The target is the UPF0102 protein DD628_07670 from Clostridia.

Target sequence: MMEKDRKARGNIGENIAAEFLKNKGYNVTERNFRAGHLETDIVCENGTHILFVEVKSRRKLPSLAKYGRPCAAVTPKKAQNLLACAAQYLRQHDVKKKPRIDVIEVYFEQDGSFRGEIKHIENAVTADAYEK

Starting nanobody, numbered sequentially along the chain: QVQLVESGGGLVQPGGSLRLSCAASGFTSSIYVMAWFRQAPGKEREGVSWLLLSLGITTYVDSVKDRFTISRHNANNTVYLQMNMLKPEDTAIYYCAASKGAGLSGRTKGYDYWGQGTQVTVSS

Here is the predicted structure of the unmutated complex.
Amino acid sequence: MMEKDRKARGNIGENIAAEFLKNKGYNVTERNFRAGHLETDIVCENGTHILFVEVKSRRKLPSLAKYGRPCAAVTPKKAQNLLACAAQYLRQHDVKKKPRIDVIEVYFEQDGSFRGEIKHIENAVTADAYEK
Amino acid sequence: QVQLVESGGGLVQPGGSLRLSCAASGFTSSIYVMAWFRQAPGKEREGVSWLLLSLGITTYVDSVKDRFTISRHNANNTVYLQMNMLKPEDTAIYYCAASKGAGLSGRTKGYDYWGQGTQVTVSS
């Protein structure tokens, strides 16, 4: 797989996720919010919540998709990065709404086409998930 | 009504440690942020450390990063500030604060509830 093809799929996946969120009634307020080396793909909100959204573009894996699916939507390191980036946003903005970190997985066919498969994983990172 | 009571202050030598506690009563689900502020003699009250309760986000000003740790005991709504490697410039009255907003502001205007403070003195 060439690096440019992966970047193009990632950009398409983020556009698909943004439209999906809009259709769910969210207002997309920022794309690619950056805090130093950290990035949040989509920041959006509705009447009650502000979401910090990580978008993952994936190719379908027929056999593995049925078995052994991990419980966590992101690795612990990625979760820490998402939390740190959200913290910087919350320091810069007077946010009244409840913050949440979600993951959207956009699935592409092996030939790179998109046939509409999206997973929205709400509360992908929570305090309880990482509390010891 | 939310009430915050700080404890754990005192006199300590440079390099020493203290653990501050903030006991919260009347705590409601509308409180999103707990924070520690401090005010040194002749200085403005400044934010030190923040805890966003829903996501467990912790953050710190640079001057205390890696020396101070904010944490929470869920069972009794107590927030702690563990202060290690204390320096004379950490001498201040330390205040616990709570906000109904999710912003992690370093400014006092962002906070709805305050404790009366606990004195921390670091002297050689």
């Amino acid at each position: 797989m060439m690096e440019k093809d992966r970047k193009a799929r990632g950009n398409i996946g983020e556009n698909i996720a943004a439209e999906f969120l809009k259709n769910k009634g969210y207002n997309v307020t920022e794309r690619n919010f950056r805090a130093g080396h950290l990035e949040t793909d989509i920041v959006c909100e509705n009447g009650t919540h502000i979401l910090f959204v990580e978008v993952k573009s994936r190719r379908k894996l027929p056999s593995l998709a049925k078995y052994g699916r991990p419980c966590a939507a992101v690795t612990p390191k990625k979760a820490q990065n998402l939390l740190a980036c959200a913290a910087q946003y919350l320091r810069q903005h007077d946010v009244k709404k409840k913050p949440r970190i979600d993951v959207i997985e956009v699935y592409f066919e092996q030939d790179g086409s998109f046939r509409g498969e999206i997973k929205h994983i709400e509360n992908a990172v929570t305090a309880d998930a990482y509390e010891k | 009504q939310v009430q915050l009571v700080e404890s754990g202050g005192g006199l300590v030598q440079p390099g020493g440690s203290l653990r501050l506690s903030c006991a919260a009563s009347g705590f409601t689900s509308s409180i999103y942020v707990m924070a520690w502020f401090r005010q040194a003699p002749g200085k403005e009250r400044e934010g030190v450390s923040w805890l966003l309760l829903s996501l467990g986000i912790t953050t710190y000003v640079d001057s205390v990063k890696d020396r101070f740790t904010i944490s929470r005991h869920n069972a009794n709504n107590t927030v702690y500030l563990q202060m290690n490697m204390l320096k004379p410039e950490d001498t201040a009255i330390y205040y616990c604060a709570a906000s109904k907003g999710a912003g992690l502001s370093g400014r006092t205007k962002g906070y709805d509830y305050w404790g009366q403070g606990t004195q921390v003195t670091v002297s050689s």

All structures and binding outcomes here are computed predictions, not experimental measurements.

## Variant 1: L104F

Binder L104, in CDR3, rests against target helix residues A87, L90 and R91, with a backbone hydrogen bond to L90. Calculations indicate that L104F disfavors complex formation, so the starting design remains the baseline, the best design so far. Phenylalanine keeps these contacts and adds others, so contacts alone do not explain the loss.

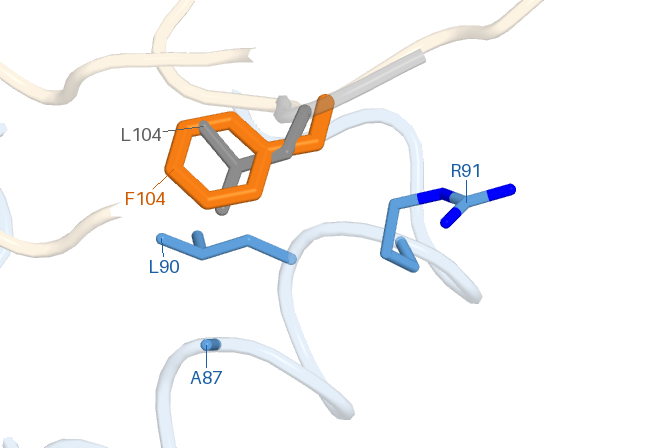
L104F beside target A87, L90 and R91, with the old side chain gray, the new one orange and target residues blue. Here and below, any dashes link polar atoms that lie close in one sampled model; a bond that most other predictions lack is treated as absent in the text.

## Variant 2: L55T

Binder L55, in CDR2, sits among target L83, P99 and I101. The L55T variant is predicted to bind far less tightly than the baseline and is dropped. It cannot be placed reliably on the target, but a short, polar threonine probably suits this hydrophobic patch poorly.

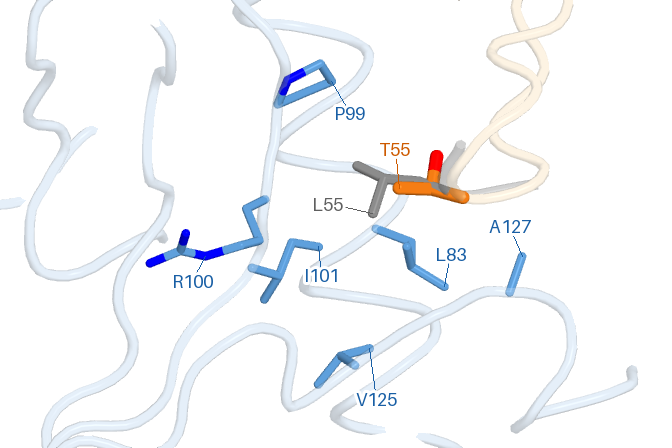
L55T with target L83, P99 and I101.

## Variant 3: G103Y

Binder G103, in CDR3, shares a backbone hydrogen bond with target V95. Introducing G103Y lowers predicted affinity, so glycine stays. Tyrosine touches target D94, but the hydrogen bond disappears, suggesting that the ring pushes the loop out of position.

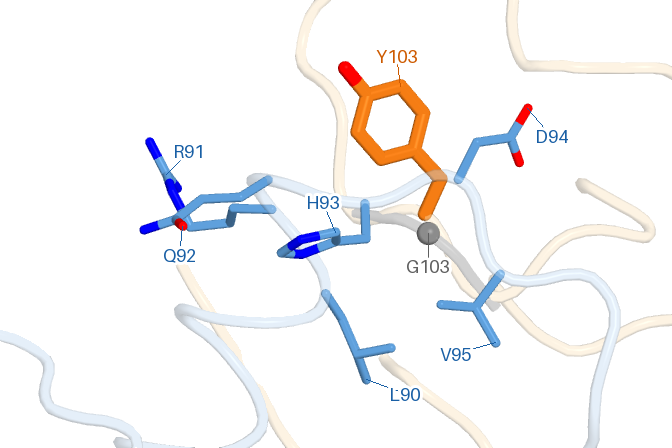
G103Y near target H93, D94 and V95.

## Variant 4: Y32G

Binder Y32, in CDR1, lies against target K97 and K98. Introducing Y32G raises predicted affinity, and this variant becomes the baseline. Glycine makes no lasting target contact, so the gain may come from relieving crowding or letting neighboring loops settle.

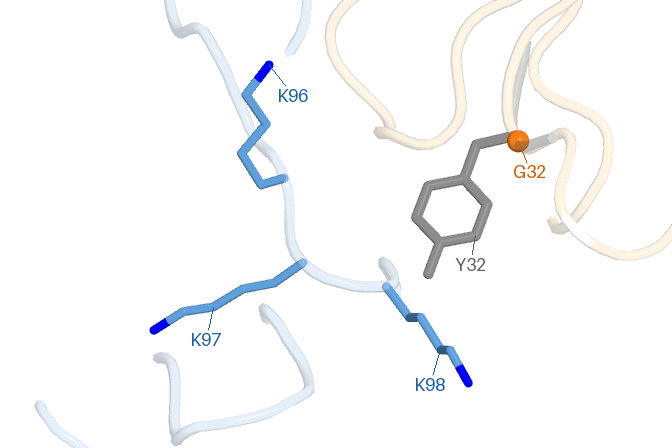
Y32G near target K96, K97 and K98.

## Variant 5: I57F

Binder I57, in CDR2, contacts L83 and A87 on the target helix. The computed effect of I57F on binding is unfavorable, and isoleucine stays. Phenylalanine keeps both partners and also reaches target A84, but its rigid ring may be too bulky to sit comfortably there.

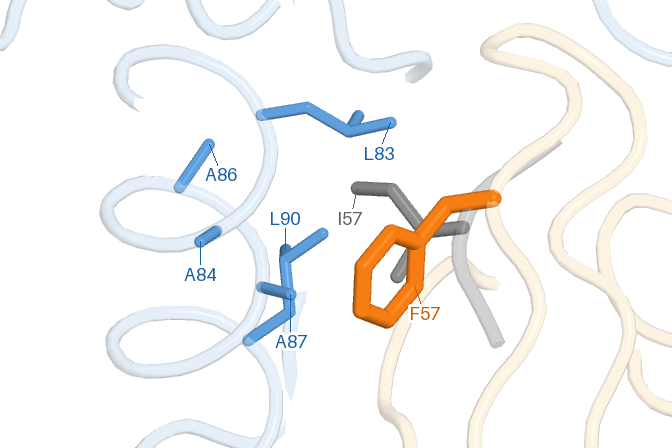
I57F beside target L83, A84 and A87.

## Variant 6: A102Y

Binder A102, in CDR3, touches target V95 and P99 and shares a backbone hydrogen bond with V95. Calculations indicate that A102Y favors complex formation, so it joins Y32G in the baseline. Tyrosine preserves these interactions and adds target K96, K97 and K98, although binder L52 leaves target P99. The ring likely helps by covering the proline and the nonpolar parts of the lysines.

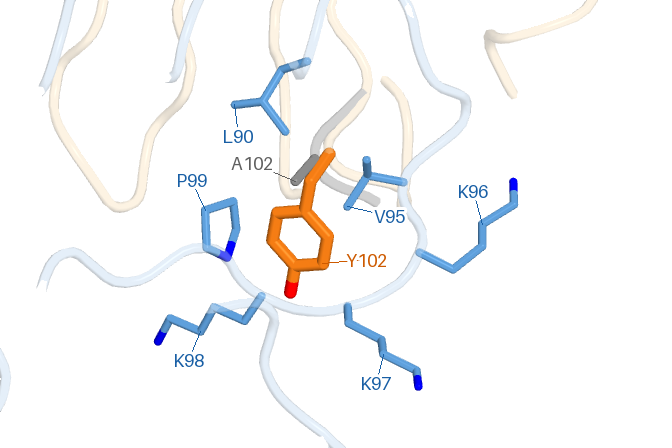
A102Y alongside target V95 through P99.

## Variant 7: T108L

Binder T108, in CDR3, has no persistent contact with the target. The T108L variant is predicted to bind about as tightly as the baseline and is not kept. Binder L52 regains target P99, but leucine itself finds no partner, probably because it lies outside the interface.

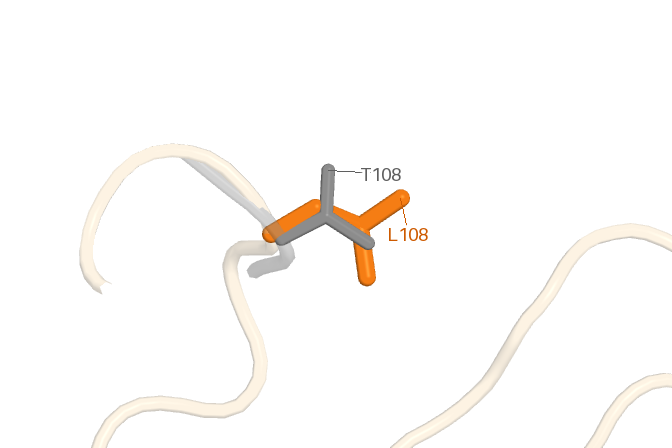
T108L, with no target residue close enough to draw.

## Variant 8: L55P

This mutation replaces the binder leucine that meets target L83, P99 and I101. Introducing L55P leaves predicted affinity about the same, so leucine stays. Proline touches target P99 and T126 and forms a backbone hydrogen bond with A127, while binder R19 gains a salt bridge to target E131. Such gains may offset the lost contacts, and proline, unlike threonine, keeps the side chain nonpolar.

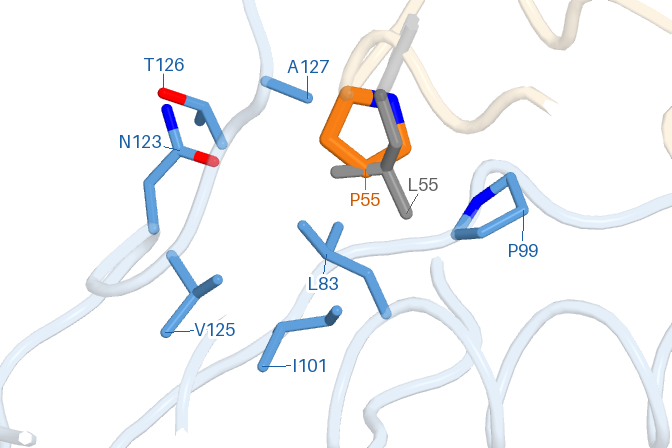
L55P with target P99, T126 and A127.

## Variant 9: I57L

Here binder I57, next to target L83 and A87, becomes its isomer. Introducing I57L roughly maintains predicted affinity, and the baseline stands. Leucine meets the same two residues, suggesting that either branching pattern fits at this size.

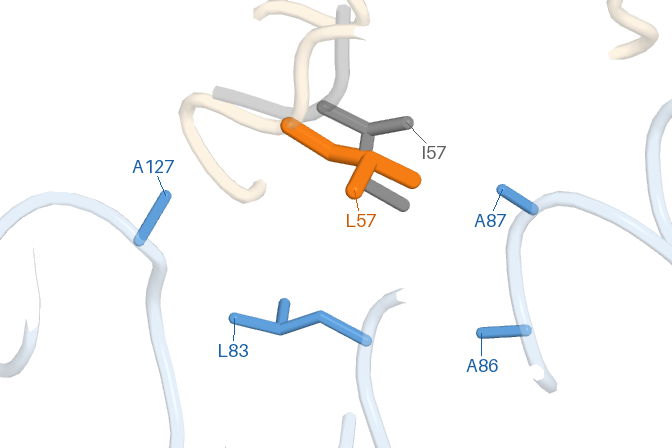
I57L beside target L83, A86 and A87.

## Variant 10: I57P

Proline now replaces binder I57 opposite target L83 and A87. The modelled effect of I57P on binding is unfavorable, so it is dropped. Both contacts survive and do not explain the decline. Proline may strain the backbone here, since it restricts rotation and lacks an amide hydrogen.

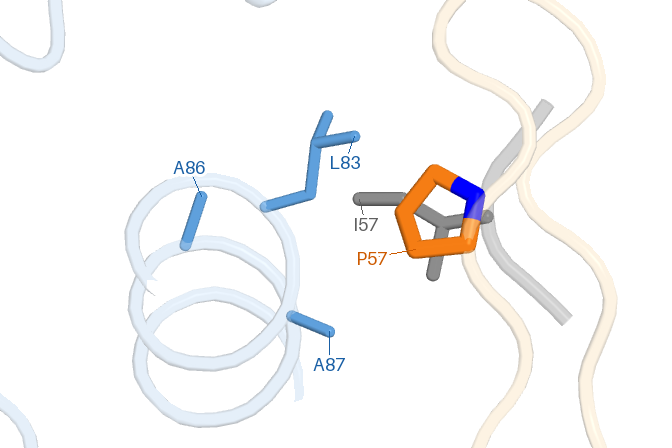
I57P beside target L83, A86 and A87.

## Variant 11: T59Y

In the baseline, binder T59 of CDR2 hydrogen-bonds to target R91. Calculations indicate that T59Y favors complex formation, and it is carried forward with Y32G and A102Y. Tyrosine trades that bond for packing against R91, plausibly because aromatic rings pair well with arginine's flat, charged group. Shifts elsewhere may contribute: binder L104 gains a backbone hydrogen bond to target R91, and binder L55 gains one to target A127 while losing touch with target L83.

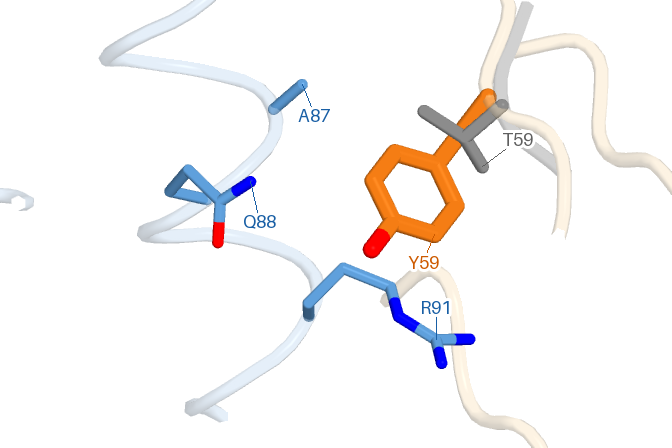
T59Y near target A87, Q88 and R91.

## Variant 12: G101T

Binder G101, in CDR3, only grazes target V95. The G101T variant is expected to bind about as tightly as the baseline and is not adopted. Threonine brushes target D94, V95 and K96, apparently too lightly to matter.

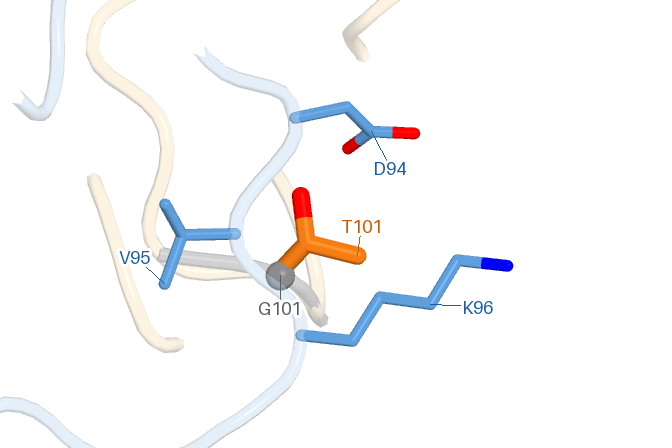
G101T near target D94, V95 and K96.

## Variant 13: S54Y

Binder S54, in CDR2, rests against target K98. Introducing S54Y decreases predicted affinity, so serine stays. Tyrosine keeps that contact and hydrogen-bonds to target N123, but binder L55 loses target I101. Disturbing this neighbor may cost more than the new bond provides.

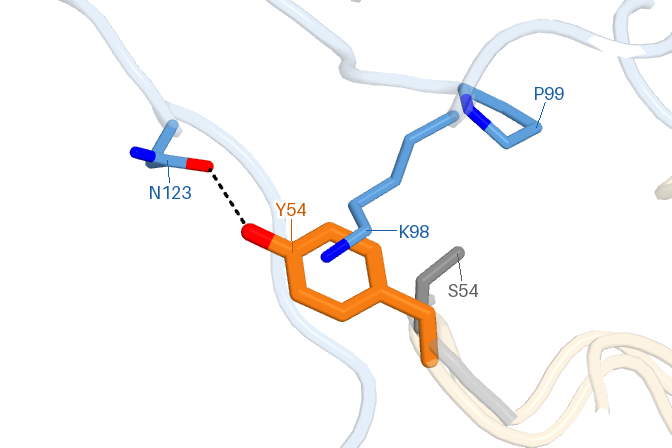
S54Y with target K98, P99 and N123.

## Variant 14: S54L

Leucine now replaces binder S54 beside target K98. Introducing S54L lowers predicted affinity, and the baseline is unchanged. Leucine only skims target K98, P99 and A127. Binder L55 loses its hydrogen bond to target A127, and binder Y102 its packing against target V95. Both substitutions suggest that bulk at position 54 unsettles nearby contacts.

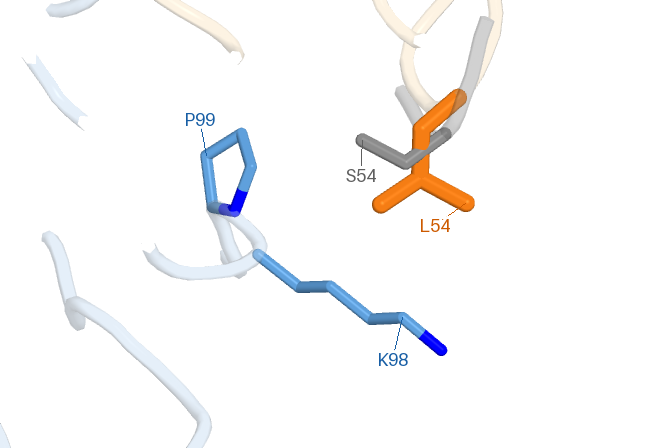
S54L with target K98 and P99.

## Variant 15: G103L

In the current baseline, binder G103 lightly touches target L90, H93 and V95. The computed effect of G103L on binding is unfavorable, so glycine remains. Leucine reaches target R91 and D94, but binder W50 loses target R91, and binder Y102 loses its backbone hydrogen bond to target V95. As with tyrosine, a large side chain probably displaces the loop.

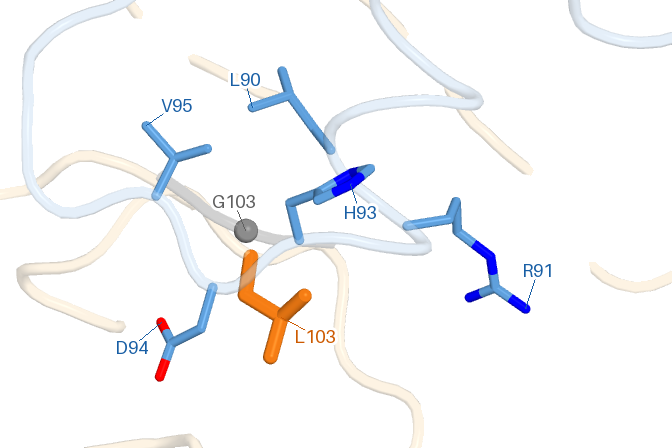
G103L near target R91, D94 and V95.

## Variant 16: G103A

This mutation adds a methyl group to binder G103, which brushes target L90, H93 and V95. Calculations indicate that G103A is roughly neutral toward complex formation, and it is not kept. Alanine contacts target D94 with no losses elsewhere, suggesting there is room for a small side chain.

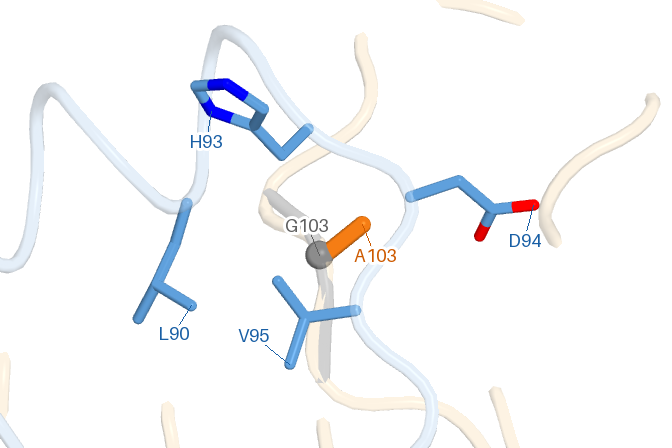
G103A near target H93, D94 and V95.

## Variant 17: Y102A

This reversal removes the binder ring that spans target V95 through P99. The Y102A variant is predicted to bind less tightly than the baseline, so tyrosine stays. Alanine retains target V95 and P99 and the backbone hydrogen bond, but loses the three lysines, while binder L55 loses its bond to target A127. This supports the inference that the ring itself contributes.

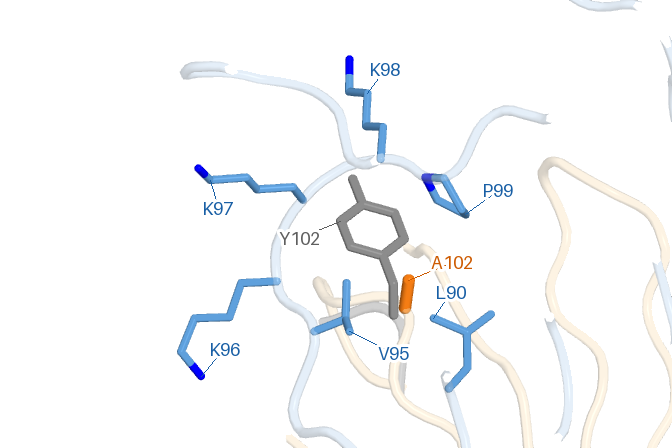
Y102A alongside target V95 through P99.

## What the predictions favor

The best design carries Y32G, T59Y and A102Y. Its interface is modelled with confidence, and it is predicted to bind far better than the starting nanobody.

Final sequence: QVQLVESGGGLVQPGGSLRLSCAASGFTSSIGVMAWFRQAPGKEREGVSWLLLSLGITYYVDSVKDRFTISRHNANNTVYLQMNMLKPEDTAIYYCAASKGYGLSGRTKGYDYWGQGTQVTVSS

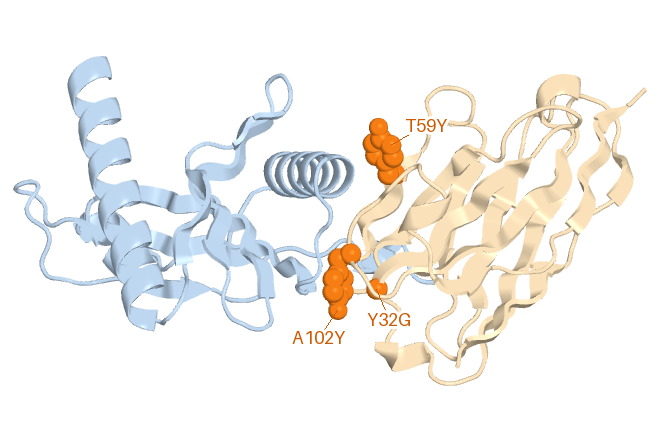
The final complex, with the target pale blue, the binder pale orange and the side chains that differ from the start as orange spheres.

The predictions favor a binder that grips both the target helix from L83 to R91 and the target stretch from V95 to I101. On the helix, binder W50, Y59 and L104 gather around target R91, with tyrosine preferred over threonine at 59 and leucine over phenylalanine at 104. Binder position 57 suits isoleucine or leucine. Along the second stretch, the binder does best with tyrosine at 102 and a nonpolar residue, leucine or proline, at 55, both joining binder L52 against target P99.

Around these anchors, the predictions favor small binder residues: glycine at 32, serine at 54, and glycine or alanine at 103. They argue most strongly against threonine at 55, and also against phenylalanine or proline at 57 and bulky side chains at 54 or 103, even when those make new contacts.